# Recognition of the protease Prp by a minibinder

The target was the ribosomal processing cysteine protease Prp, from the Terrabacteria group.

Target sequence: MINVVITTIDEEILKIRIKGHAYSGEPGHDLVCAGVSAVSIGALNSLHEVDTAFKVTVEDGLVEIVPLYRPSYENKIVLQVLITSLKTIAESYGKYVQIREERRAQA

Starting minibinder sequence: MNENLTEEERDEKLDEYFAEYSPAIRALIKTLLKLTGGVMAYGAGFEIADEIEENIDITDEEAVFNAVKSLYPPISREIFDEAYKKGMEALAAQ

Backbone model:
């Protein structure tokens, strides 16, 4: 299973964490894993100034994106498209992808 | 930082955002966020706060600076020194 955790405070994204494997098919034929990888890597390649403006971790079974600088308008759109794409996949493949949104509580 | 808030409103919001941390960590991170003029993301603030709380003795000034520099490379020593001062003042007041 792939677990997606989106952490926010108010409307600001603090972290996006995509962890696990879908196991929706044989190795090399896992369409759910391929879909999640495509939208995740596509977002990373679309972010402006990604090497400086974000802390990015990419490992086997893990993508983690942390804004270090307040995101530009363009980068906010890229992150929102990523989030919407992951939610879209989870709507159809909820056995393999789950989304959790964590709002850091205000007092 | 939030463009539409007064200084007092912004300070209150930052206290709320970082309420789970010690007064020293909270004062340090709040000051970093204020003095970087809204360029430093809240996410970097939380990552720095977590690193300090979990892995660093806050009284080890250079360890704290290195953590801040790692997660916000543009940090100047001058801005860090003021933020660290505020953290140490809050620590002493406990």
């Amino acid at each position: 299973m792939i677990n997606v955790v989106i952490t926010t405070i108010d409307e600001e994204i603090l972290k996006i964490r995509i962890k696990g494997h879908a196991y929706s098919g044989e190795p090399g034929h896992d369409l759910v894993c391929a879909g999640v990888s495509a939208v995740s890597i596509g977002a990373l390649n679309s972010l402006h100034e990604v090497d400086t403006a974000f802390k990015v971790t990419v490992e086997d079974g893990l993508v983690e994106i942390v804004p270090l600088y307040r995101p530009s308008y363009e980068n906010k759109i890229v992150l929102q498209v990523l989030i919407t794409s992951l939610k879209t996949i989870a709507e159809s493949y909820g056995k393999y992808v789950q989304i959790r949104e964590e709002r850091r509580a205000q007092a | 930082m939030n463009e539409n808030l007064t200084e007092e409103e912004r300070d209150e919001k930052l206290d709320e955002y970082f309420a789970e941390y010690s007064p020293a960590i909270r004062a340090l991170i709040k000051t970093l966020l204020k003095l970087t003029g809204g360029v430093m993301a809240y996410g970097a603030g939380f990552e720095i706060a977590d690193e300090i709380e979990e892995n660093i003795d806050i009284t080890d000034e250079e360890a704290v600076f290195n953590a801040v520099k790692s997660l916000y490379p543009p940090i100047s020593r001058e801005i860090f020194d003021e933020a660290y001062k505020k953290g140490m003042e809050a620590l002493a007041a406990q």

All structures and outcomes described here were computational predictions, and none was checked by experiment.

## The target's L68–R70 loop and its partners

The first design combined three binder mutations, A41Y, G43Y and A44L. A41, in the binder's central loop, had packed against target P67, L68 and Y69, with a hydrogen bond joining its backbone to that of L68. In helix 3, G43 had grazed target E12, L14, V66 and P67, and A44 had rested on target L68. Modeling suggested that these mutations greatly loosened binding relative to the starting design, which remained the reference, the best design so far and the parent of the next. The variant could not be placed on the target with confidence. Three large side chains probably did not fit where the chains ran so close together, although their separate effects were unresolved.

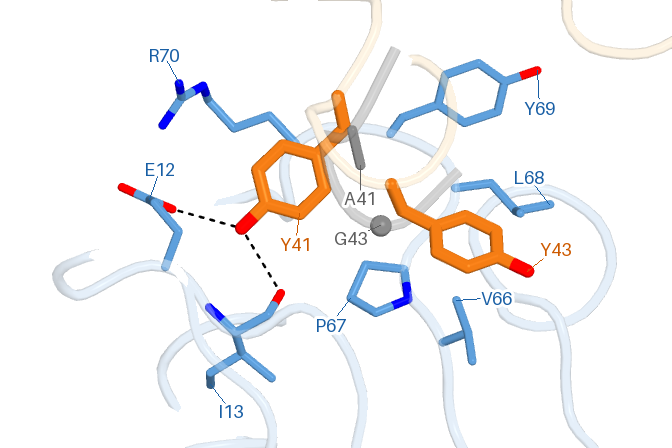
Binder mutations A41Y and G43Y near target E12, V66, P67, L68, Y69 and R70, with old side chains in gray, new ones in orange and target residues in blue. Each close-up shows one of several predicted models, with close polar atoms joined by dashes; some don't hold up in repeat predictions, and the text doesn't count them.

P73A changed a binder loop residue that had no steady contact with the target, though its neighbors Y72 and P74 both lay against target Y69. Binding after this mutation was predicted to improve, and the design became the reference. The new alanine brushed target Y69, while binder E47 lost its salt bridge to target K15. So light a contact hardly explained the gain. Removing one of two consecutive prolines may have let the loop settle more comfortably.

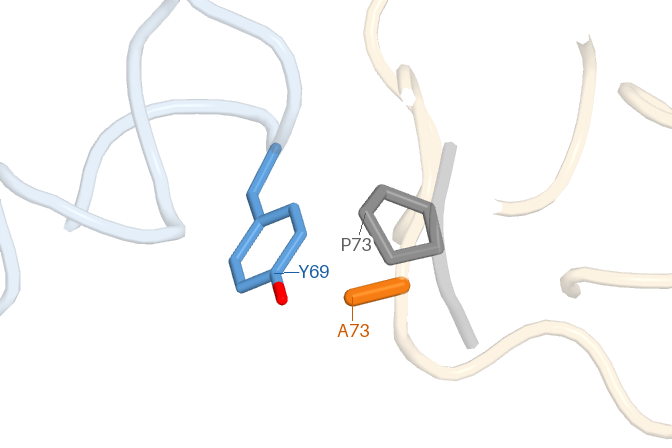
Binder mutation P73A beside target Y69.

G38W put the largest side chain on a central-loop glycine whose backbone had formed a hydrogen bond with target R70. The binder with G38W was predicted to roughly match the reference, and the mutation was not kept. The tryptophan only grazed R70, and the hydrogen bond was absent. The position apparently had room for bulk but offered little surface against which to bury it.

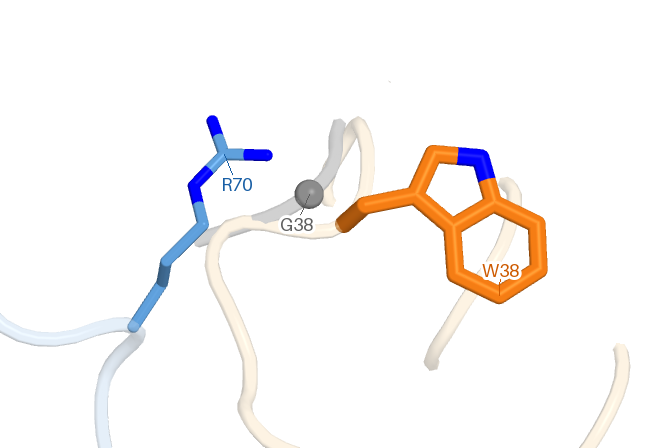
Binder mutation G38W beside target R70.

V39D altered the next residue of the loop, where valine had been held to target R70 by a hydrogen bond between the two backbones. The computed interaction gained strength over the reference, and V39D was carried forward with P73A. The backbone bond persisted, and binder Y17 gained packing against target D10. An acidic side chain may have suited the neighborhood of an arginine better than a hydrophobic one did, but no salt bridge appeared to support that reading.

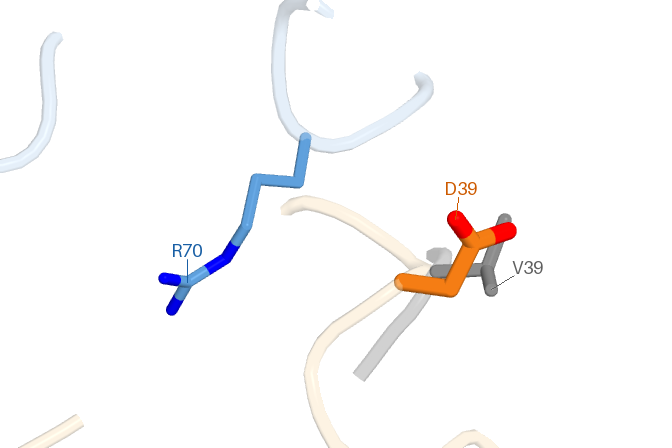
Binder mutation V39D beside target R70.

## The I9–L14 patch and the edges of the interface

F46W enlarged an aromatic residue in binder helix 3. The phenylalanine had lain against target I9 and L14, both hydrophobic strand residues, and against target R104. The F46W variant was predicted to be a far weaker binder than the reference and was discarded. No reliable arrangement of the complex emerged. Since tryptophan is also aromatic and largely nonpolar, the likely difficulty was the size and shape of its fused rings.

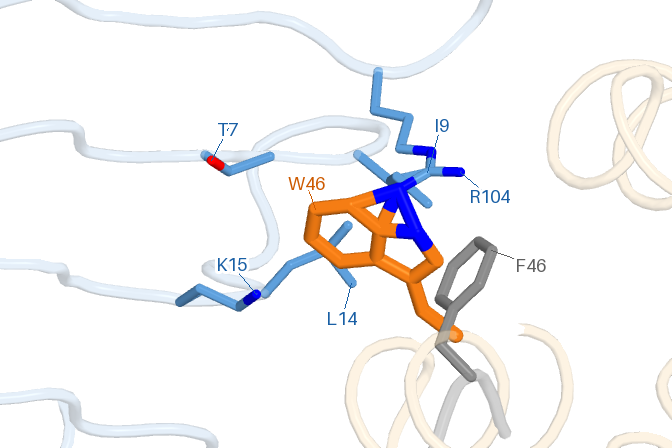
Binder mutation F46W among target T7, I9, L14, K15 and R104.

The next design joined E16D, L71F and Y72R. In the reference, E16 of helix 1 had just reached target Q106, L71 of helix 4 had leaned on target L68, and the loop residue Y72 had packed against target Y69. With these mutations applied, predicted binding went down sharply, and none was retained. D16 still skimmed Q106, F71 lay against target K55 and L68, and R72 both packed against Y69 and hydrogen-bonded to it. Elsewhere, binder Y21 gained a hydrogen bond to target R104, and binder D39 gained packing with Y69. However, binder E47 gave up its packing and salt bridge with K55 for a bridge to target K15, and binder P74 lost its packing with Y69. Those losses may have outweighed the new contacts, though no single mutation could be blamed.

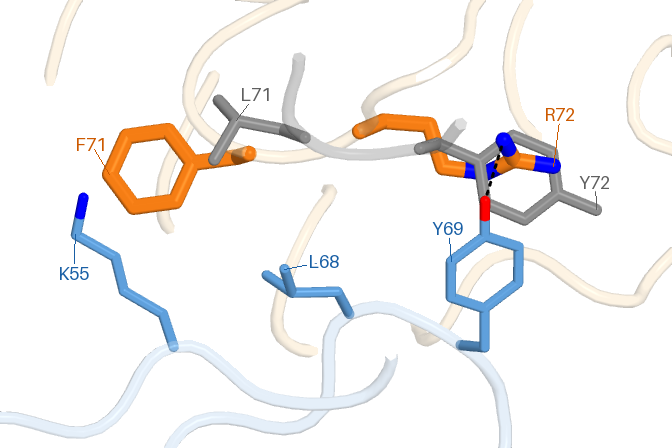
Binder mutations Y72R and L71F with target K55, L68 and Y69.

E16Y alone replaced the helix 1 glutamate that had lightly touched target Q106. The modeled complex suggested essentially no change in binding, so the reference stood. The tyrosine found no lasting partner on the target, consistent with a peripheral position that contributed little with either side chain.

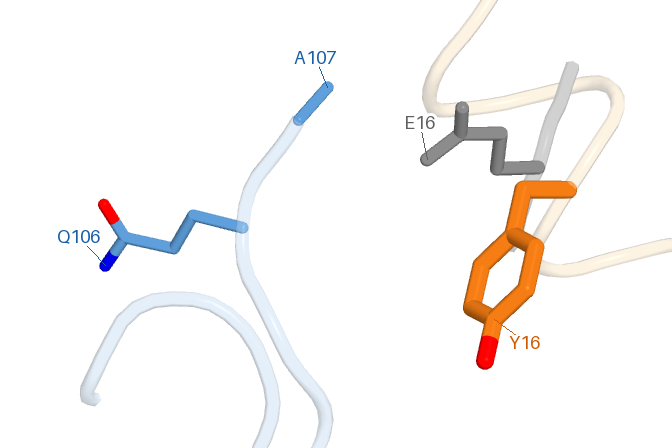
Binder mutation E16Y near target Q106 and A107.

## The central loop and helix 3

M40I exchanged one hydrophobic residue for another in the binder's central loop, where methionine had made only glancing contact with target L68 and R70. Binding after this mutation was predicted to be greatly reduced, and methionine stayed. Isoleucine made the same light contacts, but packing was lost between binder Y17 and target D10 and between binder E47 and target K55. The local contacts did not explain so large an effect. Isoleucine branches close to the backbone and may have distorted the loop between binder residues 39 and 41, both hydrogen-bonded to the target's main chain.

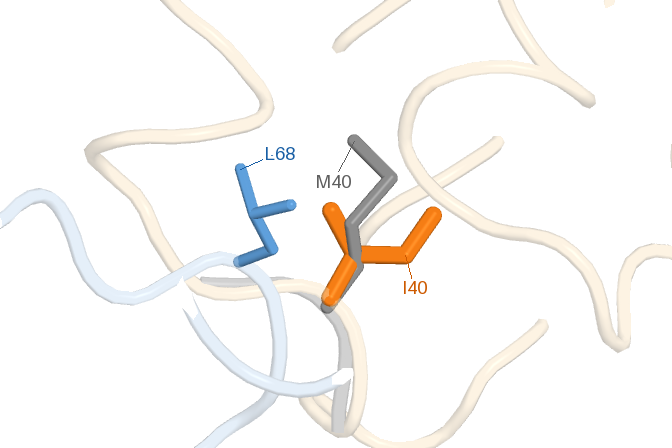
Binder mutation M40I beside target L68.

Y17Q, A41V and Y42M came together. Y17 of helix 1 had packed against target I9 and D10 and hydrogen-bonded to D10, while A41 had sat against target P67, L68 and Y69. Y42 of helix 3 had covered target I9 and E12, with a hydrogen bond to D10 and a backbone hydrogen bond to E12. The binder with these mutations was predicted to underperform the reference by a wide margin and was set aside. Its position on the target was uncertain. Losing both aromatic rings near I9, or introducing a branched residue into the loop, could have been responsible.

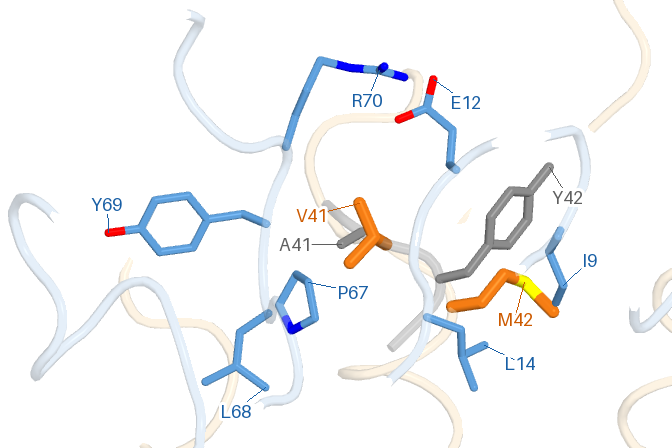
Binder mutations A41V and Y42M with target I9, E12, L14 and P67 through R70.

A41Q on its own lengthened the alanine that had nestled against target P67, L68 and Y69 and shared a backbone hydrogen bond with L68. The modeled interaction kept about the strength of the reference, which was left unchanged. Glutamine preserved those contacts and also reached target E12 and R70. Position 41 therefore did not strictly require a small residue, although the cost of ordering a flexible polar side chain may have canceled the benefit of extra packing.

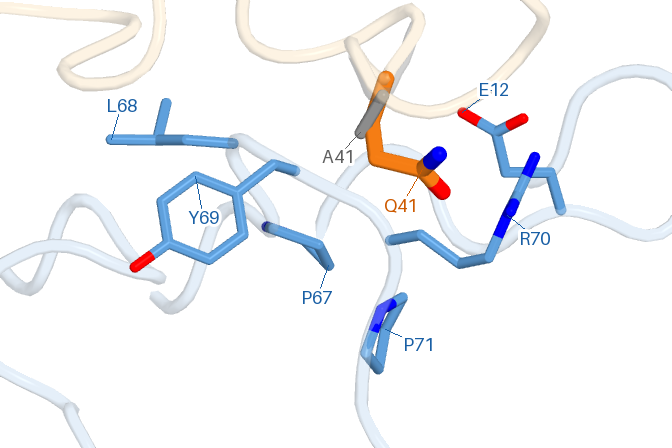
Binder mutation A41Q with target E12 and P67 through P71.

Another design combined G38Q, D39E and F46Q. G38 had lightly touched target R70, D39 had bonded to the backbone of R70, and F46 had rested on target I9, L14 and R104. This variant was computed to be a much weaker binder than the reference and was not pursued. It gave no dependable binding geometry. Placing a polar amide on the hydrophobic patch was a plausible cause, but the two loop mutations could not be excluded.

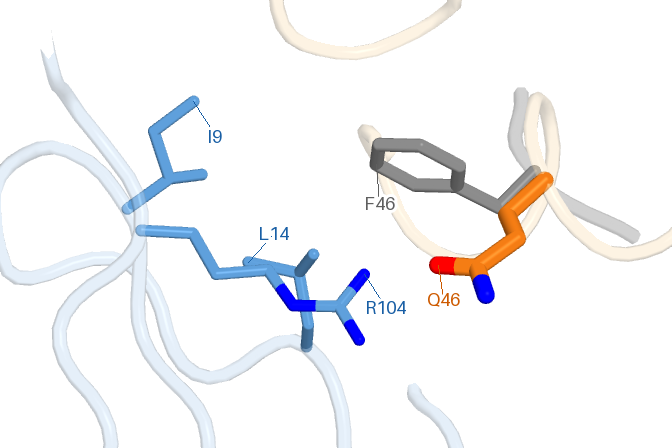
Binder mutation F46Q with target I9, L14 and R104.

A44R introduced a long, charged side chain into helix 3, where alanine had packed against target L68. With this mutation applied, expected binding fell steeply, and the alanine was retained. The variant could not be docked with any confidence. Arginine probably needed more room than the methyl group had occupied, and its charge would have been a poor match for a leucine surface.

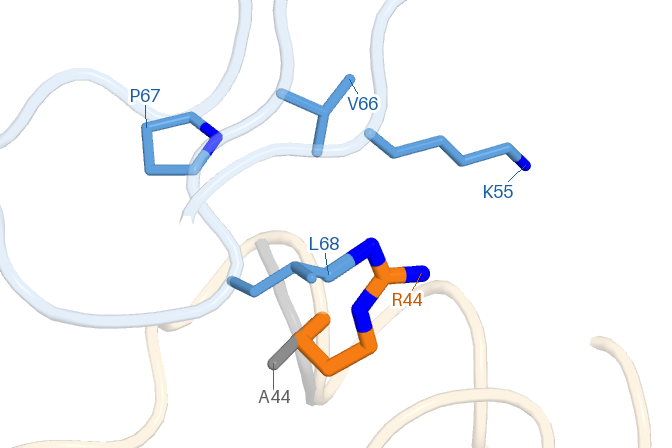
Binder mutation A44R near target K55, V66, P67 and L68.

R10E, G43A and E78D were then introduced together. Binder R10 in helix 1 and E78 in helix 5 had made no steady target contact, whereas G43 had skimmed target L14, V66, P67 and L68. The modeled complex suggested tighter binding, and all three mutations entered the reference. A43 now packed against L14 and P67, while the other two positions still had no steady partner. Binder Y21 gained a hydrogen bond to target R104, although binder Y17 and E47 lost packing with target D10 and K55, respectively. The added methyl group may have filled a small hydrophobic gap and steadied the helix, but no design isolated G43A, so the gain belonged to the set.

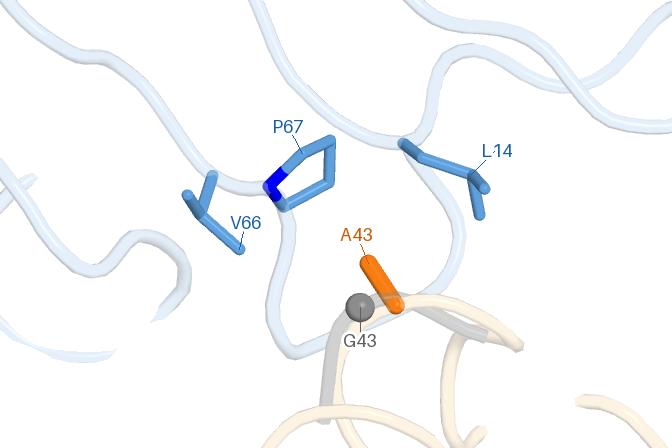
Binder mutation G43A with target L14, V66 and P67.

M1Q, A43D and F46Y followed. The binder's terminal M1 had no regular partner on the target, A43 had lain against target L14 and P67, and F46 had covered target I9, L14 and R104. Binding after these mutations was predicted to be severely reduced, and the reference was kept. No trustworthy model of the bound state resulted. A carboxylate at position 43 and a hydroxyl at position 46 would both have faced nonpolar surface around L14, and either could have been costly to bury.

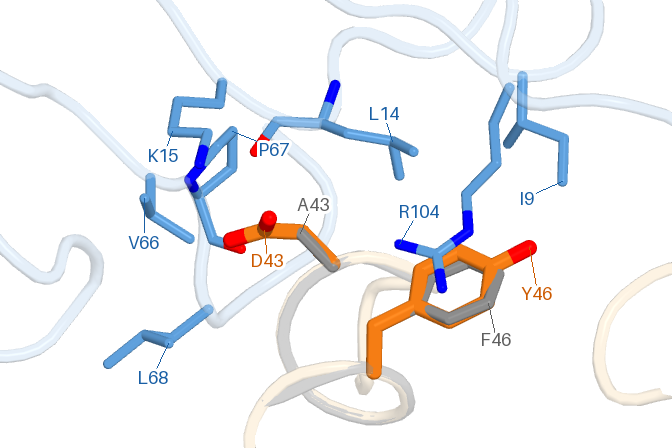
Binder mutations F46Y and A43D, laid onto the earlier design's pose, near target I9, L14, V66, P67 and R104.

## The amino terminus and the face of helix 3

N2D added a negative charge near the binder's amino terminus, at a loop residue with no persistent target contact. The binder with N2D was predicted to perform about as well as the reference, and the mutation was not adopted. Aspartate likewise failed to engage the target, presumably lying too far from it to matter.

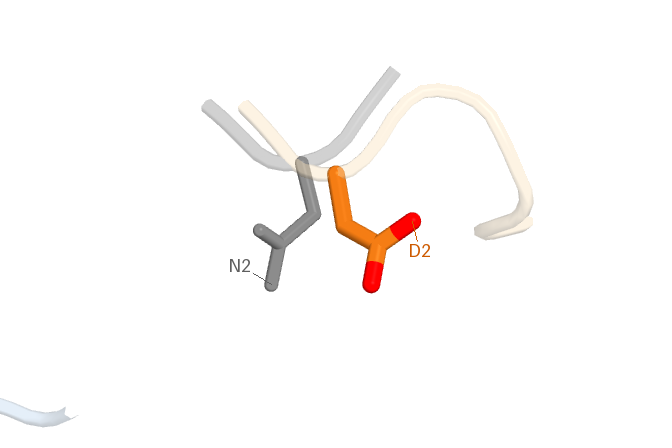
Binder mutation N2D, with no target residue close enough to be drawn.

Y42L removed the helix 3 tyrosine that had packed against target I9 and E12 and made a backbone hydrogen bond to E12. The predicted interaction held roughly the strength of the reference, which kept its tyrosine. Leucine only brushed target I9, E12 and L14, but binder Y17 gained packing with target D10, as did binder L71 with target L68. Those adjustments may have compensated, or the tyrosine may have contributed less than its contacts implied.

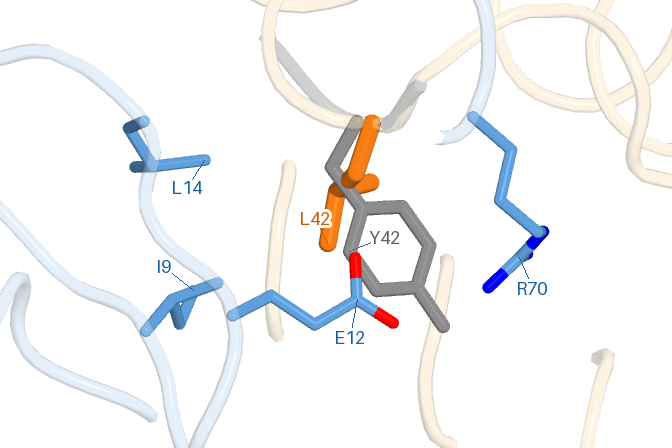
Binder mutation Y42L with target I9, E12, L14 and R70.

F46D put a short acidic side chain in place of the ring that had lain on target I9, L14 and R104. The F46D variant was modeled as a far weaker binder than the reference and was dropped. Aspartate formed a salt bridge with R104 but lost the hydrophobic packing. Binder Y17 picked up packing with L14 and R104 while losing its hydrogen bond to target D10, and binder Y21 lost its hydrogen bond to R104. A new charge pair apparently could not replace a ring buried against nonpolar side chains.

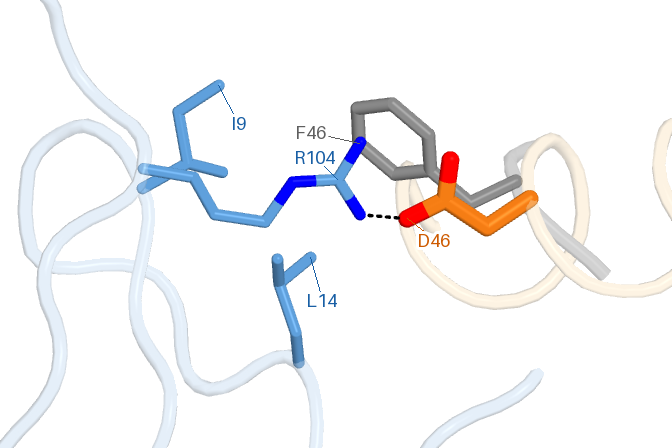
Binder mutation F46D with target I9, L14 and R104.

A44L, earlier part of a triple mutation, was now made alone at the alanine that rested on target L68. With it applied, computed binding went down greatly, and the reference again stood. Leucine still packed against L68 and binder Y17 gained packing with target D10, but binder Y42 lost its backbone hydrogen bond to target E12. Taken with A44R, this pointed to size as the likely limit, since even a hydrophobic replacement seemed to disturb the seating of helix 3.

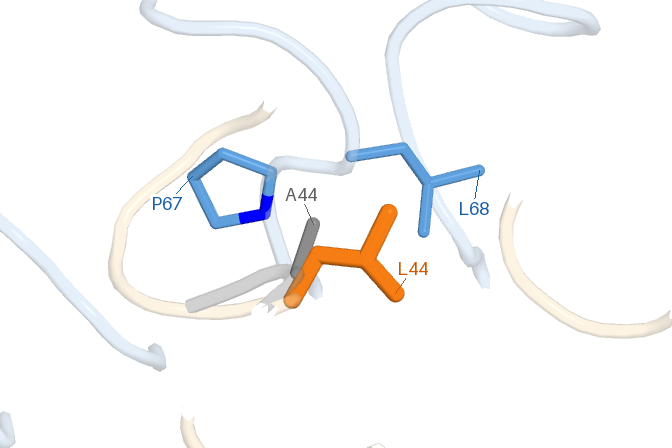
Binder mutation A44L beside target P67 and L68.

## The interface as a whole

The best design carried R10E, V39D, G43A, P73A and E78D. It was predicted to bind far better than the starting design, and its interface was modeled with confidence.

Final minibinder sequence: MNENLTEEEEDEKLDEYFAEYSPAIRALIKTLLKLTGGDMAYAAGFEIADEIEENIDITDEEAVFNAVKSLYAPISRDIFDEAYKKGMEALAAQ

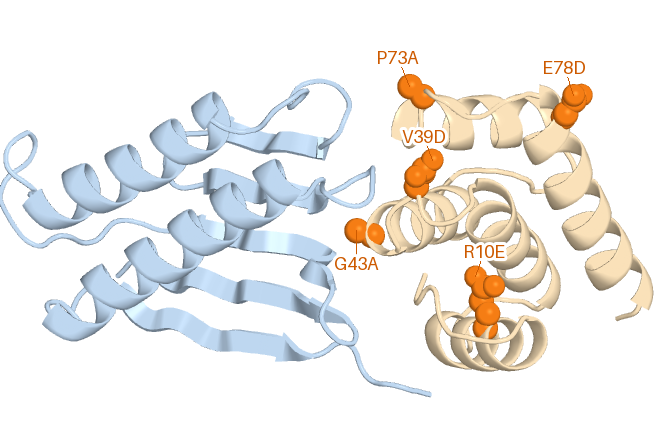
The whole final complex, with the target in pale blue, the binder in pale orange and the side chains that differ from the start as orange spheres.

The predictions favored a closely fitted helix 3, with phenylalanine at binder position 46 against target I9, L14 and R104, and alanine at 44 against target L68. Alanine at 43 sat against target L14 and P67, though its benefit was seen only in combination. Next to this helix, they favored a loop that paired the backbones of binder residues 39 and 41 with target R70 and L68. Aspartate was preferred to valine at 39 and methionine to isoleucine at 40, while either alanine or glutamine served at 41.

Around that center, the favored binder met target D10 with K13 and Y17, target R104 with E20 and Y21, and target K55 with E47. It set Y72 and P74 against target Y69, with alanine preferred to proline between them. Binder positions 2, 16, 38 and 42 each accepted a substitution with little predicted effect.

The predictions argued against tryptophan or aspartate at binder position 46, leucine or arginine at 44, and isoleucine at 40. Glutamine or tyrosine at 46 and tyrosine or aspartate at 43 were also suspect, though they appeared only alongside other mutations. Above all, the models favored covering the target's hydrophobic patch with a phenyl ring and keeping positions 43 and 44 small enough for the two chains to lie close together.